# Nanobody substitutions against a HicB-like antitoxin

The target is the HicB-like antitoxin domain of a bacterial toxin-antitoxin system, with the sequence MKTFRYPIVIEKAKYNYAAYCPDFPGCVATAKTIEEVQQQLTEALISHLENLKASNQPIPATKSQLGYIDIQIEIPAS

The starting binder was a nanobody with the sequence QVQLVESGGGSVQAGGSLRLSCAASGRTIDDFIFAWFRQAPGKERENVAVIFAGGDRTYYAESVKGRFTISRDNAKNTVYLQMNSLKPEDTAVYYCAAKDYDSSGRLNANSADYWGQGTQVTVSS

The two are predicted to dock like this:
Amino acid sequence: MKTFRYPIVIEKAKYNYAAYCPDFPGCVATAKTIEEVQQQLTEALISHLENLKASNQPIPATKSQLGYIDIQIEIPAS
Amino acid sequence: QVQLVESGGGSVQAGGSLRLSCAASGRTIDDFIFAWFRQAPGKERENVAVIFAGGDRTYYAESVKGRFTISRDNAKNTVYLQMNSLKPEDTAVYYCAAKDYDSSGRLNANSADYWGQGTQVTVSS
Repeated sequence: MKTFRYPIVIEKAKYNYAAYCPDFPGCVATAKTIEEVQQQLTEALISHLENLKASNQPIPATKSQLGYIDIQIEIPAS
Repeated sequence: QVQLVESGGGSVQAGGSLRLSCAASGRTIDDFIFAWFRQAPGKERENVAVIFAGGDRTYYAESVKGRFTISRDNAKNTVYLQMNSLKPEDTAVYYCAAKDYDSSGRLNANSADYWGQGTQVTVSS
């Protein structure tokens, strides 16, 4: 068993959460909780990676890295 | 129940342009994620582009970046794929797929809440 690590993005939407993986933009999940959306995206990625294996294609290493920056700007009073 | 119908496919010379449409019926598309996938003969279906419900977030496969643009028109209940600078490698059946934001689930080359029947795009050299 080999573990592959990919960064993901989870967004709060109007009704749900959506999650996607920058390395595989065609894999998306939605769910009512963060835990659930991570599980759904994991299953989508597993399915995608299994298709790559079945086609004798290598499983790519991530080309993505998540980062955080602090931005300081003035916000006018409403 | 949602139905998706693709149109706009056809034959074009390399360097040309086509615009695909994916018309949805049954429900408004405001809260759907859409994607275009394509499948060339003997190859697996691959993602081409994704557009999220707000329309402000889009993603493209590396092979089509700068050439293809996905867009949506919620008033017409339709998603578009503008394909410019077409290459013979773009020859494939193009499918639109949708994921309902309000249900749990996933969207990838094998899974979506709804699929269209596909439209053929042929690019000759």

Every structure and every change in binding described here was computed by a structure prediction model, and none was measured at the bench.

1. The first candidate carried two substitutions in CDR3, p.Tyr101Ser and p.Arg106Tyr (numbers run sequentially along the nanobody chain). Tyr101 packed on the target's Ala13, Ala18 and Thr30, and its backbone hydrogen-bonded to Asn16. Arg106 lay over Ala29, Glu43 and Ala44, with a salt bridge to Glu43 and a hydrogen bond to Gln40. Against the starting design, the pair was predicted to boost binding by a large margin, and it became the incumbent, the design on which later candidates were built. Ser101 kept only the backbone hydrogen bond to Asn16. Tyr106 gave up the salt bridge and the Gln40 bond but still covered Ala29, Glu43 and Ala44. An aromatic ring may suit that partly apolar patch better than a charged chain, though the two changes were not separated.

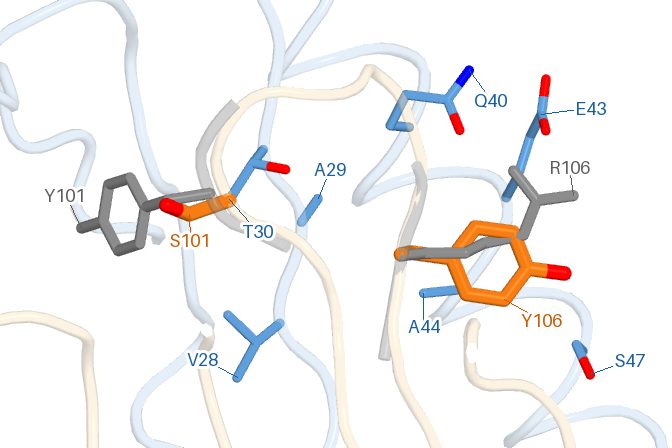
Close-up of p.Arg106Tyr and p.Tyr101Ser, with the old side chains in gray, the new ones in orange and target residues, including Ala29, Glu43 and Ala44, in blue. In every panel, a dashed line is a polar contact in that particular model; some don't hold up in repeat predictions, and the text doesn't count them.

2. The next candidate tested p.Ser103Ile, also in CDR3. Ser103 met the target through its backbone, which hydrogen-bonded to Thr30 on a target strand. Predicted affinity was essentially unchanged, and the incumbent stayed in place. Ile103 made the same backbone hydrogen bond. Its larger, greasier side chain found no target surface to cover, which probably explains the neutral result.

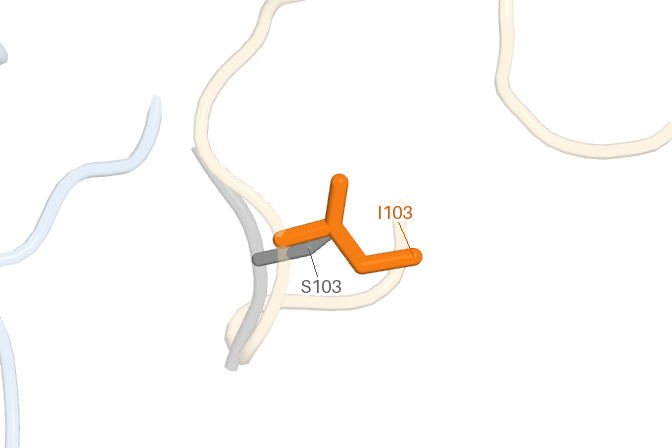
Close-up of p.Ser103Ile, where no target residue is close enough to be drawn.

3. Here p.Asn108Gly removed a whole side chain from CDR3. In the incumbent, Asn108 packed on the target's Cys27 and hydrogen-bonded to both the backbone of Ala44 and Ser47, linking a loop to a helix. The substitution was predicted to diminish binding severely, and it was not kept. Gly108 made only slight contact with Gly26. With no side chain, glycine could replace neither the packing nor the hydrogen bonds, and that loss is the likely reason.

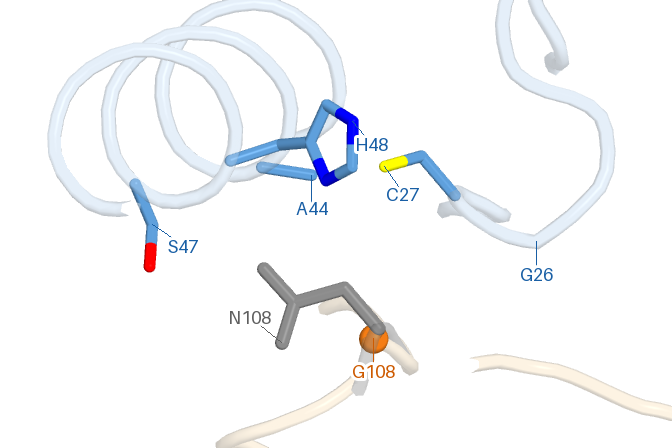
Close-up of p.Asn108Gly with target residues Gly26, Cys27, Ala44, Ser47 and His48.

4. This candidate paired p.Ile33Val in CDR1 with p.Tyr106Lys in CDR3. Ile33 only grazed Val28 and Thr30 on the target, while Tyr106 packed on Ala29, Glu43 and Ala44. Predicted affinity fell sharply, so the incumbent was retained. Val33 still made light contact with Val28. Lys106 formed a salt bridge with Glu43 and stayed against Ala44, but lost Ala29. The new charge pairing evidently did not rescue the candidate, perhaps because lysine lacks the tyrosine's broad aromatic face. The milder change at position 33 was not tested apart from it.

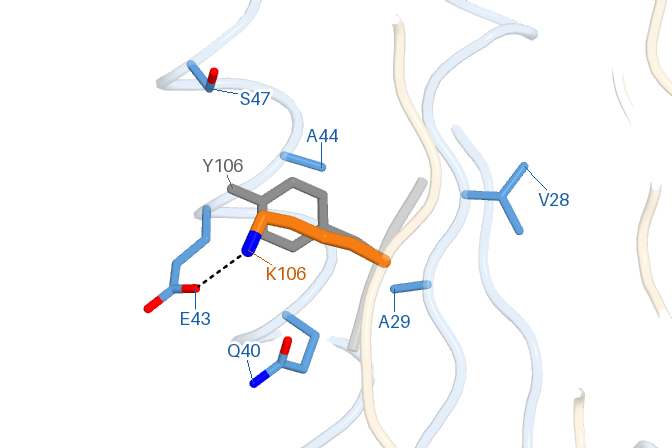
Close-up of p.Tyr106Lys with target residues including Ala29, Glu43 and Ala44.

5. Two neighboring CDR3 positions changed together in p.Gly105Ser and p.Leu107Ile. Both residues paired with a target strand, backbone to backbone: Gly105 with Thr30 and Leu107 with Val28. The double substitution was predicted to diminish binding by a large margin and was set aside. The model could not place either new residue with confidence, so there are no reliable contacts to compare. Bulkier side chains at these positions may have disturbed the strand pairing, but the candidate does not show which one mattered.

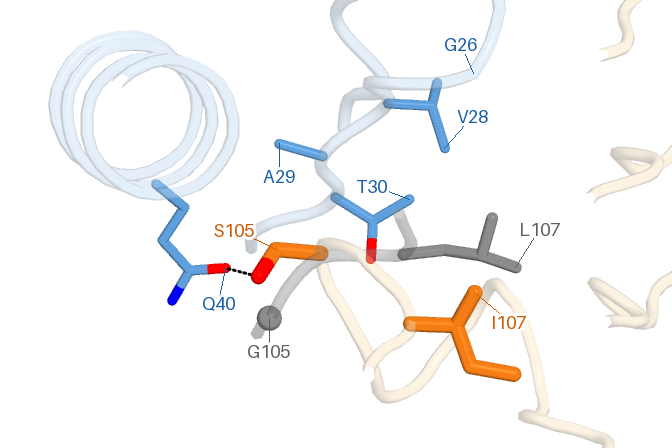
Close-up of p.Gly105Ser and p.Leu107Ile with target residues including Val28, Ala29 and Thr30.

6. Position 108 was revisited with p.Asn108Ser, which exchanged the amide side chain for a short hydroxyl. The asparagine being replaced packed on Cys27 and hydrogen-bonded to the Ala44 backbone and to Ser47. Predicted affinity decreased, clearly though not drastically, and the incumbent held. Ser108 still packed on Cys27, but both hydrogen bonds were gone. Serine is polar but shorter than asparagine, so reach is a plausible explanation.

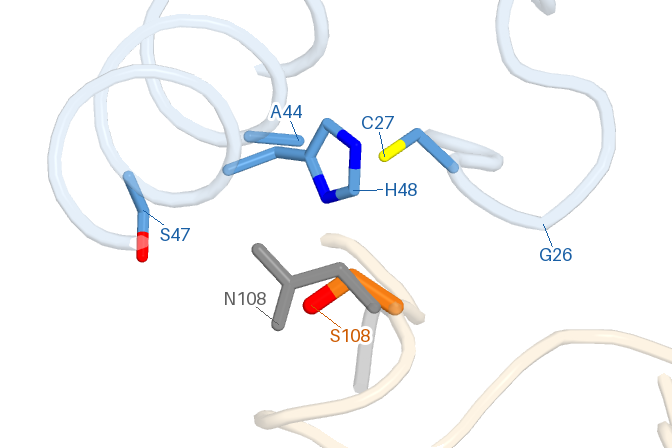
Close-up of p.Asn108Ser with target residues Gly26, Cys27, Ala44, Ser47 and His48.

7. Another CDR3 pair followed, p.Asp100Ser with p.Leu107Trp. Asp100 came only marginally near the target's Thr30, whereas Leu107 held its backbone pairing with Val28. The candidate was predicted to bind far less well than the incumbent and went no further. Neither Ser100 nor Trp107 settled into a trustworthy position. Tryptophan's bulk may have been too much for a site beside the paired strand, although the change at position 100 prevents a firm assignment.

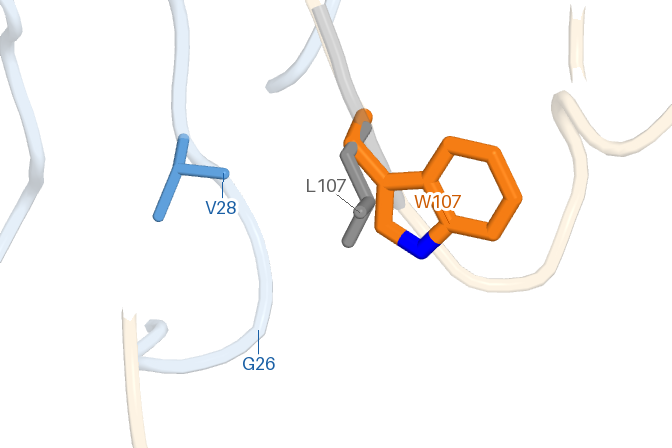
Close-up of p.Leu107Trp with target residues Gly26 and Val28.

8. The eighth candidate joined p.Arg57Asp in CDR2 to p.Leu107Ile in CDR3. Arg57 formed a salt bridge with the target's Glu11 and a hydrogen bond to Tyr20, and Leu107 paired its backbone with that of Val28. Binding was predicted to suffer heavily, leaving the incumbent unchanged. Neither replacement was placed reliably. Aspartate would set a negative charge near the negative Glu11 where a positive one had been, a likely source of harm, but the simultaneous change at position 107 means the damage cannot be apportioned.

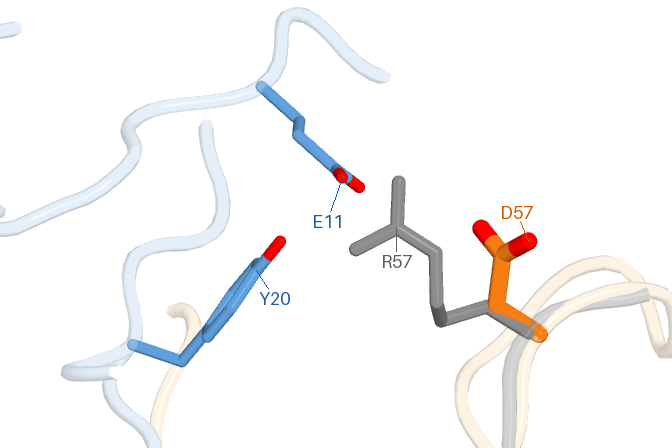
Close-up of p.Arg57Asp, laid onto the earlier design's pose, with target residues Glu11 and Tyr20.

9. In this candidate p.Ser103Asp was combined with p.Asn108Tyr. Ser103 contributed its backbone hydrogen bond to Thr30; Asn108 contributed packing on Cys27 and hydrogen bonds to the Ala44 backbone and Ser47. Predicted affinity dropped steeply, and the pair was discarded. The model gave no dependable position for either residue. Tyrosine is much larger than asparagine and may not fit between the target's loop and helix, but the new negative charge at position 103 could also have contributed.

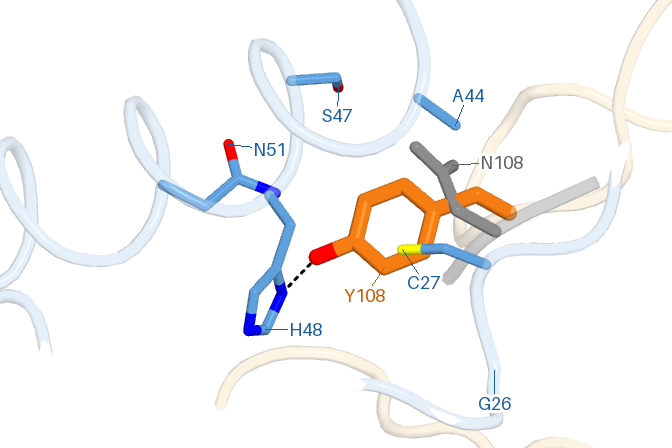
Close-up of p.Asn108Tyr with target residues including Cys27, Ala44 and Ser47.

10. Positions 33 and 106 changed again, this time as p.Ile33Phe and p.Tyr106Ile. Ile33 had only light contact with Val28 and Thr30, and Tyr106 covered Ala29, Glu43 and Ala44. The combination was predicted to diminish binding greatly, so it was not carried forward. Phe33 actually gained packing on Ala18, Val28 and Thr30. Ile106 touched Ala29, Gln40 and Ala44 but no longer Glu43, and elsewhere Ser104 lost its packing on Ala31 and Asn108 its hydrogen bond to the Ala44 backbone. Losing the aromatic ring at 106 may have outweighed the gains at 33.

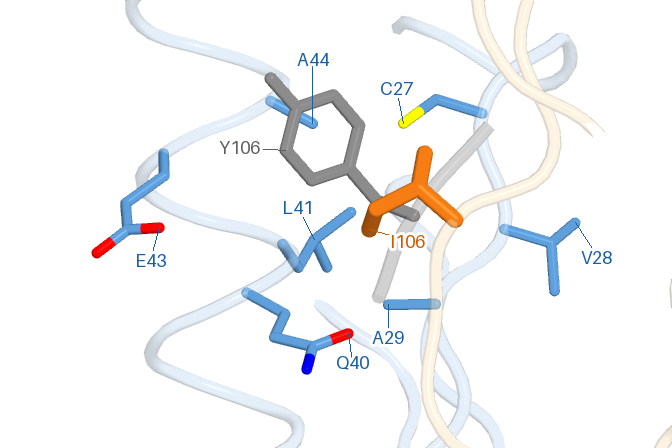
Close-up of p.Tyr106Ile with target residues including Ala29, Gln40, Glu43 and Ala44.

11. A lone substitution, p.Leu107Tyr, tested the strand-pairing position by itself. Leu107 was joined to the target's Val28 by backbone hydrogen bonding. Predicted affinity decreased by a large margin, and the incumbent remained. Tyr107 had no confidently modeled position. Since nothing else had changed, the loss belongs to this substitution, and the larger, more polar side chain is the probable reason.

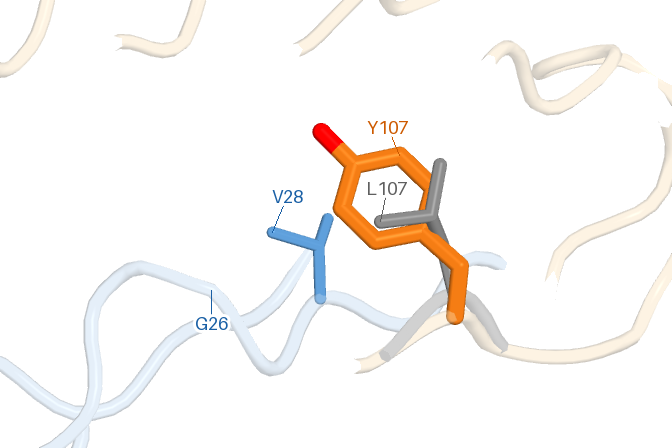
Close-up of p.Leu107Tyr with target residues Gly26 and Val28.

12. Next came p.Asp102Leu, near the tip of CDR3. Asp102 sat at the margin of the interface, lightly touching Tyr15, Asn16 and Lys32 in the target's loops. The substitution was predicted to boost binding, and the candidate became the new incumbent. Leu102 packed on Tyr15, although Ser104 lost a hydrogen bond to Glu36. An apolar side chain probably suits the aromatic Tyr15 better than a charged one that had formed no salt bridge.

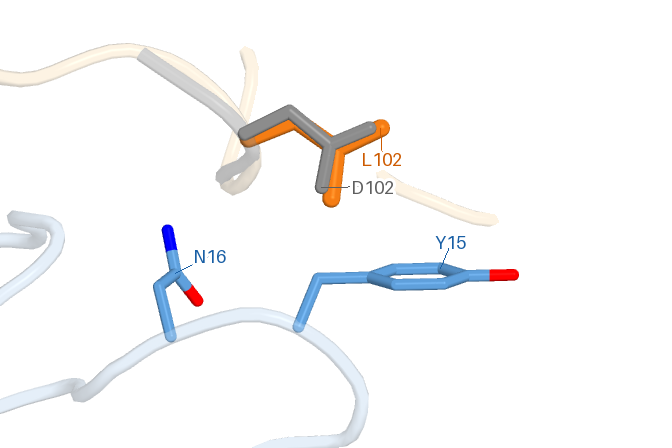
Close-up of p.Asp102Leu with target residues Tyr15 and Asn16.

13. On the updated incumbent, p.Gly105Asn was tried alone. Gly105 paired with Thr30 on the target strand, backbone to backbone. The result was a large predicted loss of binding, and Gly105 was kept. Asn105 could not be placed with confidence. Glycine has no side chain to accommodate, so the added bulk may have disturbed the close strand pairing.

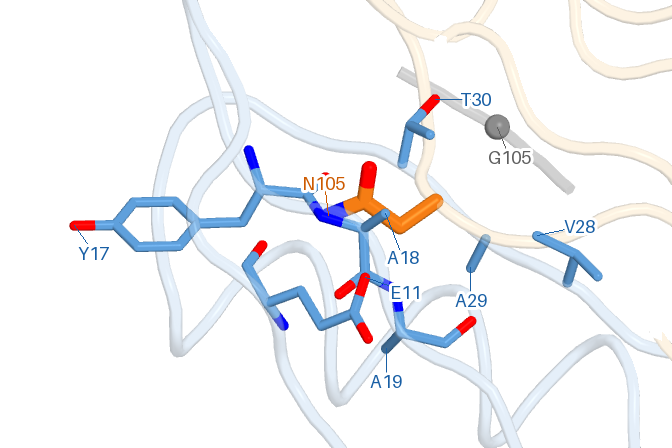
Close-up of p.Gly105Asn, laid onto the earlier design's pose, with target residues including Val28, Ala29 and Thr30.

14. This candidate combined p.Ile33Leu with p.Asn108Thr. Ile33 lightly touched Val28 and Thr30, while Asn108 packed on Cys27 and hydrogen-bonded to the Ala44 backbone and Ser47. Predicted affinity stayed about level, and the incumbent was not replaced. Leu33 packed on Val28. Thr108 lost both hydrogen bonds but packed on Ala44 as well as Cys27, and Ser104 regained its bond to Glu36. These added contacts may have offset the lost ones, though the separate contributions are unknown.

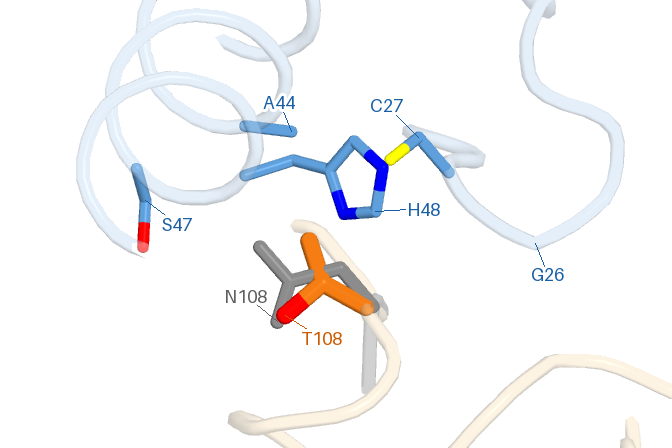
Close-up of p.Asn108Thr with target residues Gly26, Cys27, Ala44, Ser47 and His48.

15. Two recently altered positions were changed together in p.Leu102Val and p.Tyr106His. Leu102 packed on Tyr15, and Tyr106 on Ala29, Glu43 and Ala44. The candidate was predicted to bind less well than the incumbent, which therefore stood. Val102 still packed on Tyr15 and added a backbone hydrogen bond to Asn16. His106 kept its predecessor's packing and gained hydrogen bonds to Gln40, while Asn108 lost its bond to Ser47. The contact list, richer overall, does not explain the decline.

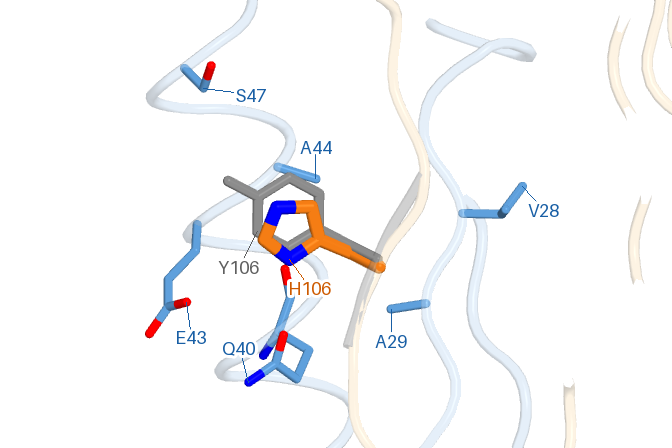
Close-up of p.Tyr106His with target residues including Ala29, Gln40, Glu43 and Ala44.

16. The sixteenth candidate brought together p.Tyr59Phe in CDR2 and p.Ser101Gly in CDR3. Tyr59 packed on Tyr20 and Pro25, and Ser101 hydrogen-bonded through its backbone to Asn16 and Thr30. Predicted affinity increased, and the candidate became the incumbent. Phe59 retained the same packing, and Gly101 retained both backbone bonds. Ile33 and Leu107 also now packed on Val28. Neither lost hydroxyl had a listed hydrogen bond to the target, so removing them may have cost little, but the gain cannot be assigned to one change.

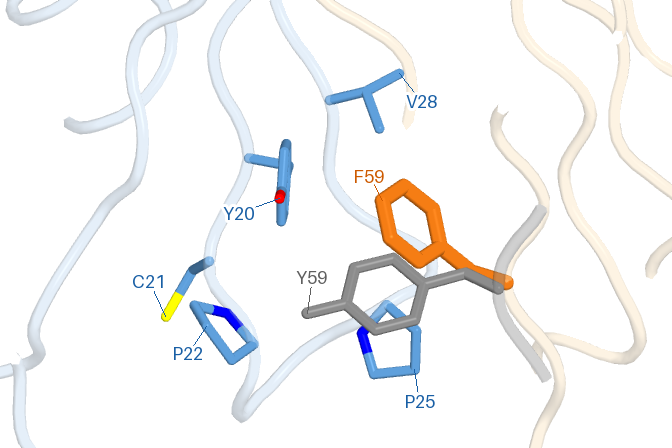
Close-up of p.Tyr59Phe with target residues including Tyr20, Pro25 and Val28.

That last candidate was the best design of the run, predicted to bind far better than the starting nanobody. It differs by Phe59, Gly101, Leu102 and Tyr106, and its sequence is QVQLVESGGGSVQAGGSLRLSCAASGRTIDDFIFAWFRQAPGKERENVAVIFAGGDRTFYAESVKGRFTISRDNAKNTVYLQMNSLKPEDTAVYYCAAKDGLSSGYLNANSADYWGQGTQVTVSS

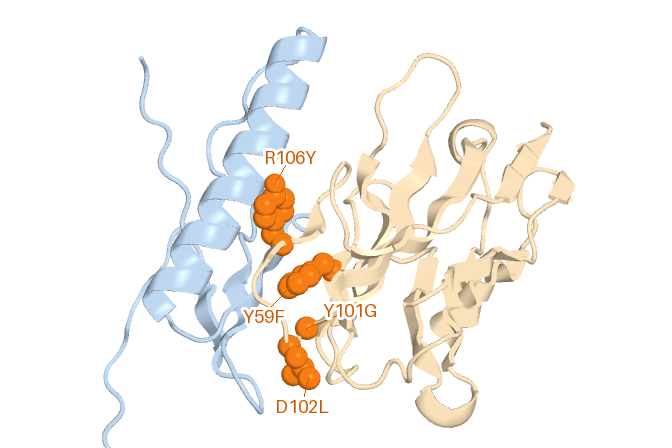
The whole final complex, with the target in pale blue, the binder in pale orange and the side chains that differ from the start as orange spheres.

## What this target wants from a binder

The predictions favor a CDR3 that pairs with the target strand running from Val28 to Ala31. Positions 105 and 107 carry that pairing. Glycine is favored at 105 and leucine at 107, where asparagine and tyrosine, respectively, were each strongly unfavorable on their own. Position 103 also bonds through its backbone and tolerated isoleucine; aspartate there was tested only in a poor pair.

Position 108 needs a side chain of moderate size that can fill the space by Cys27 and Ala44. Asparagine does this with hydrogen bonds, glycine and serine fell short, and threonine held level only alongside Leu33. At position 106, tyrosine is the favored cover for Ala29, Glu43 and Ala44. Lysine, isoleucine and histidine all appeared in weaker candidates, but always with a second change, so that preference is provisional.

Around the edge, an apolar leucine at 102 suits Tyr15 better than aspartate. Phenylalanine at 59 and glycine at 101 are favored as a pair, and the arginine at 57 is worth keeping opposite Glu11, although its replacement was never tested alone. The changes to avoid first are added bulk at 105, tyrosine at 107 and loss of the side chain at 108.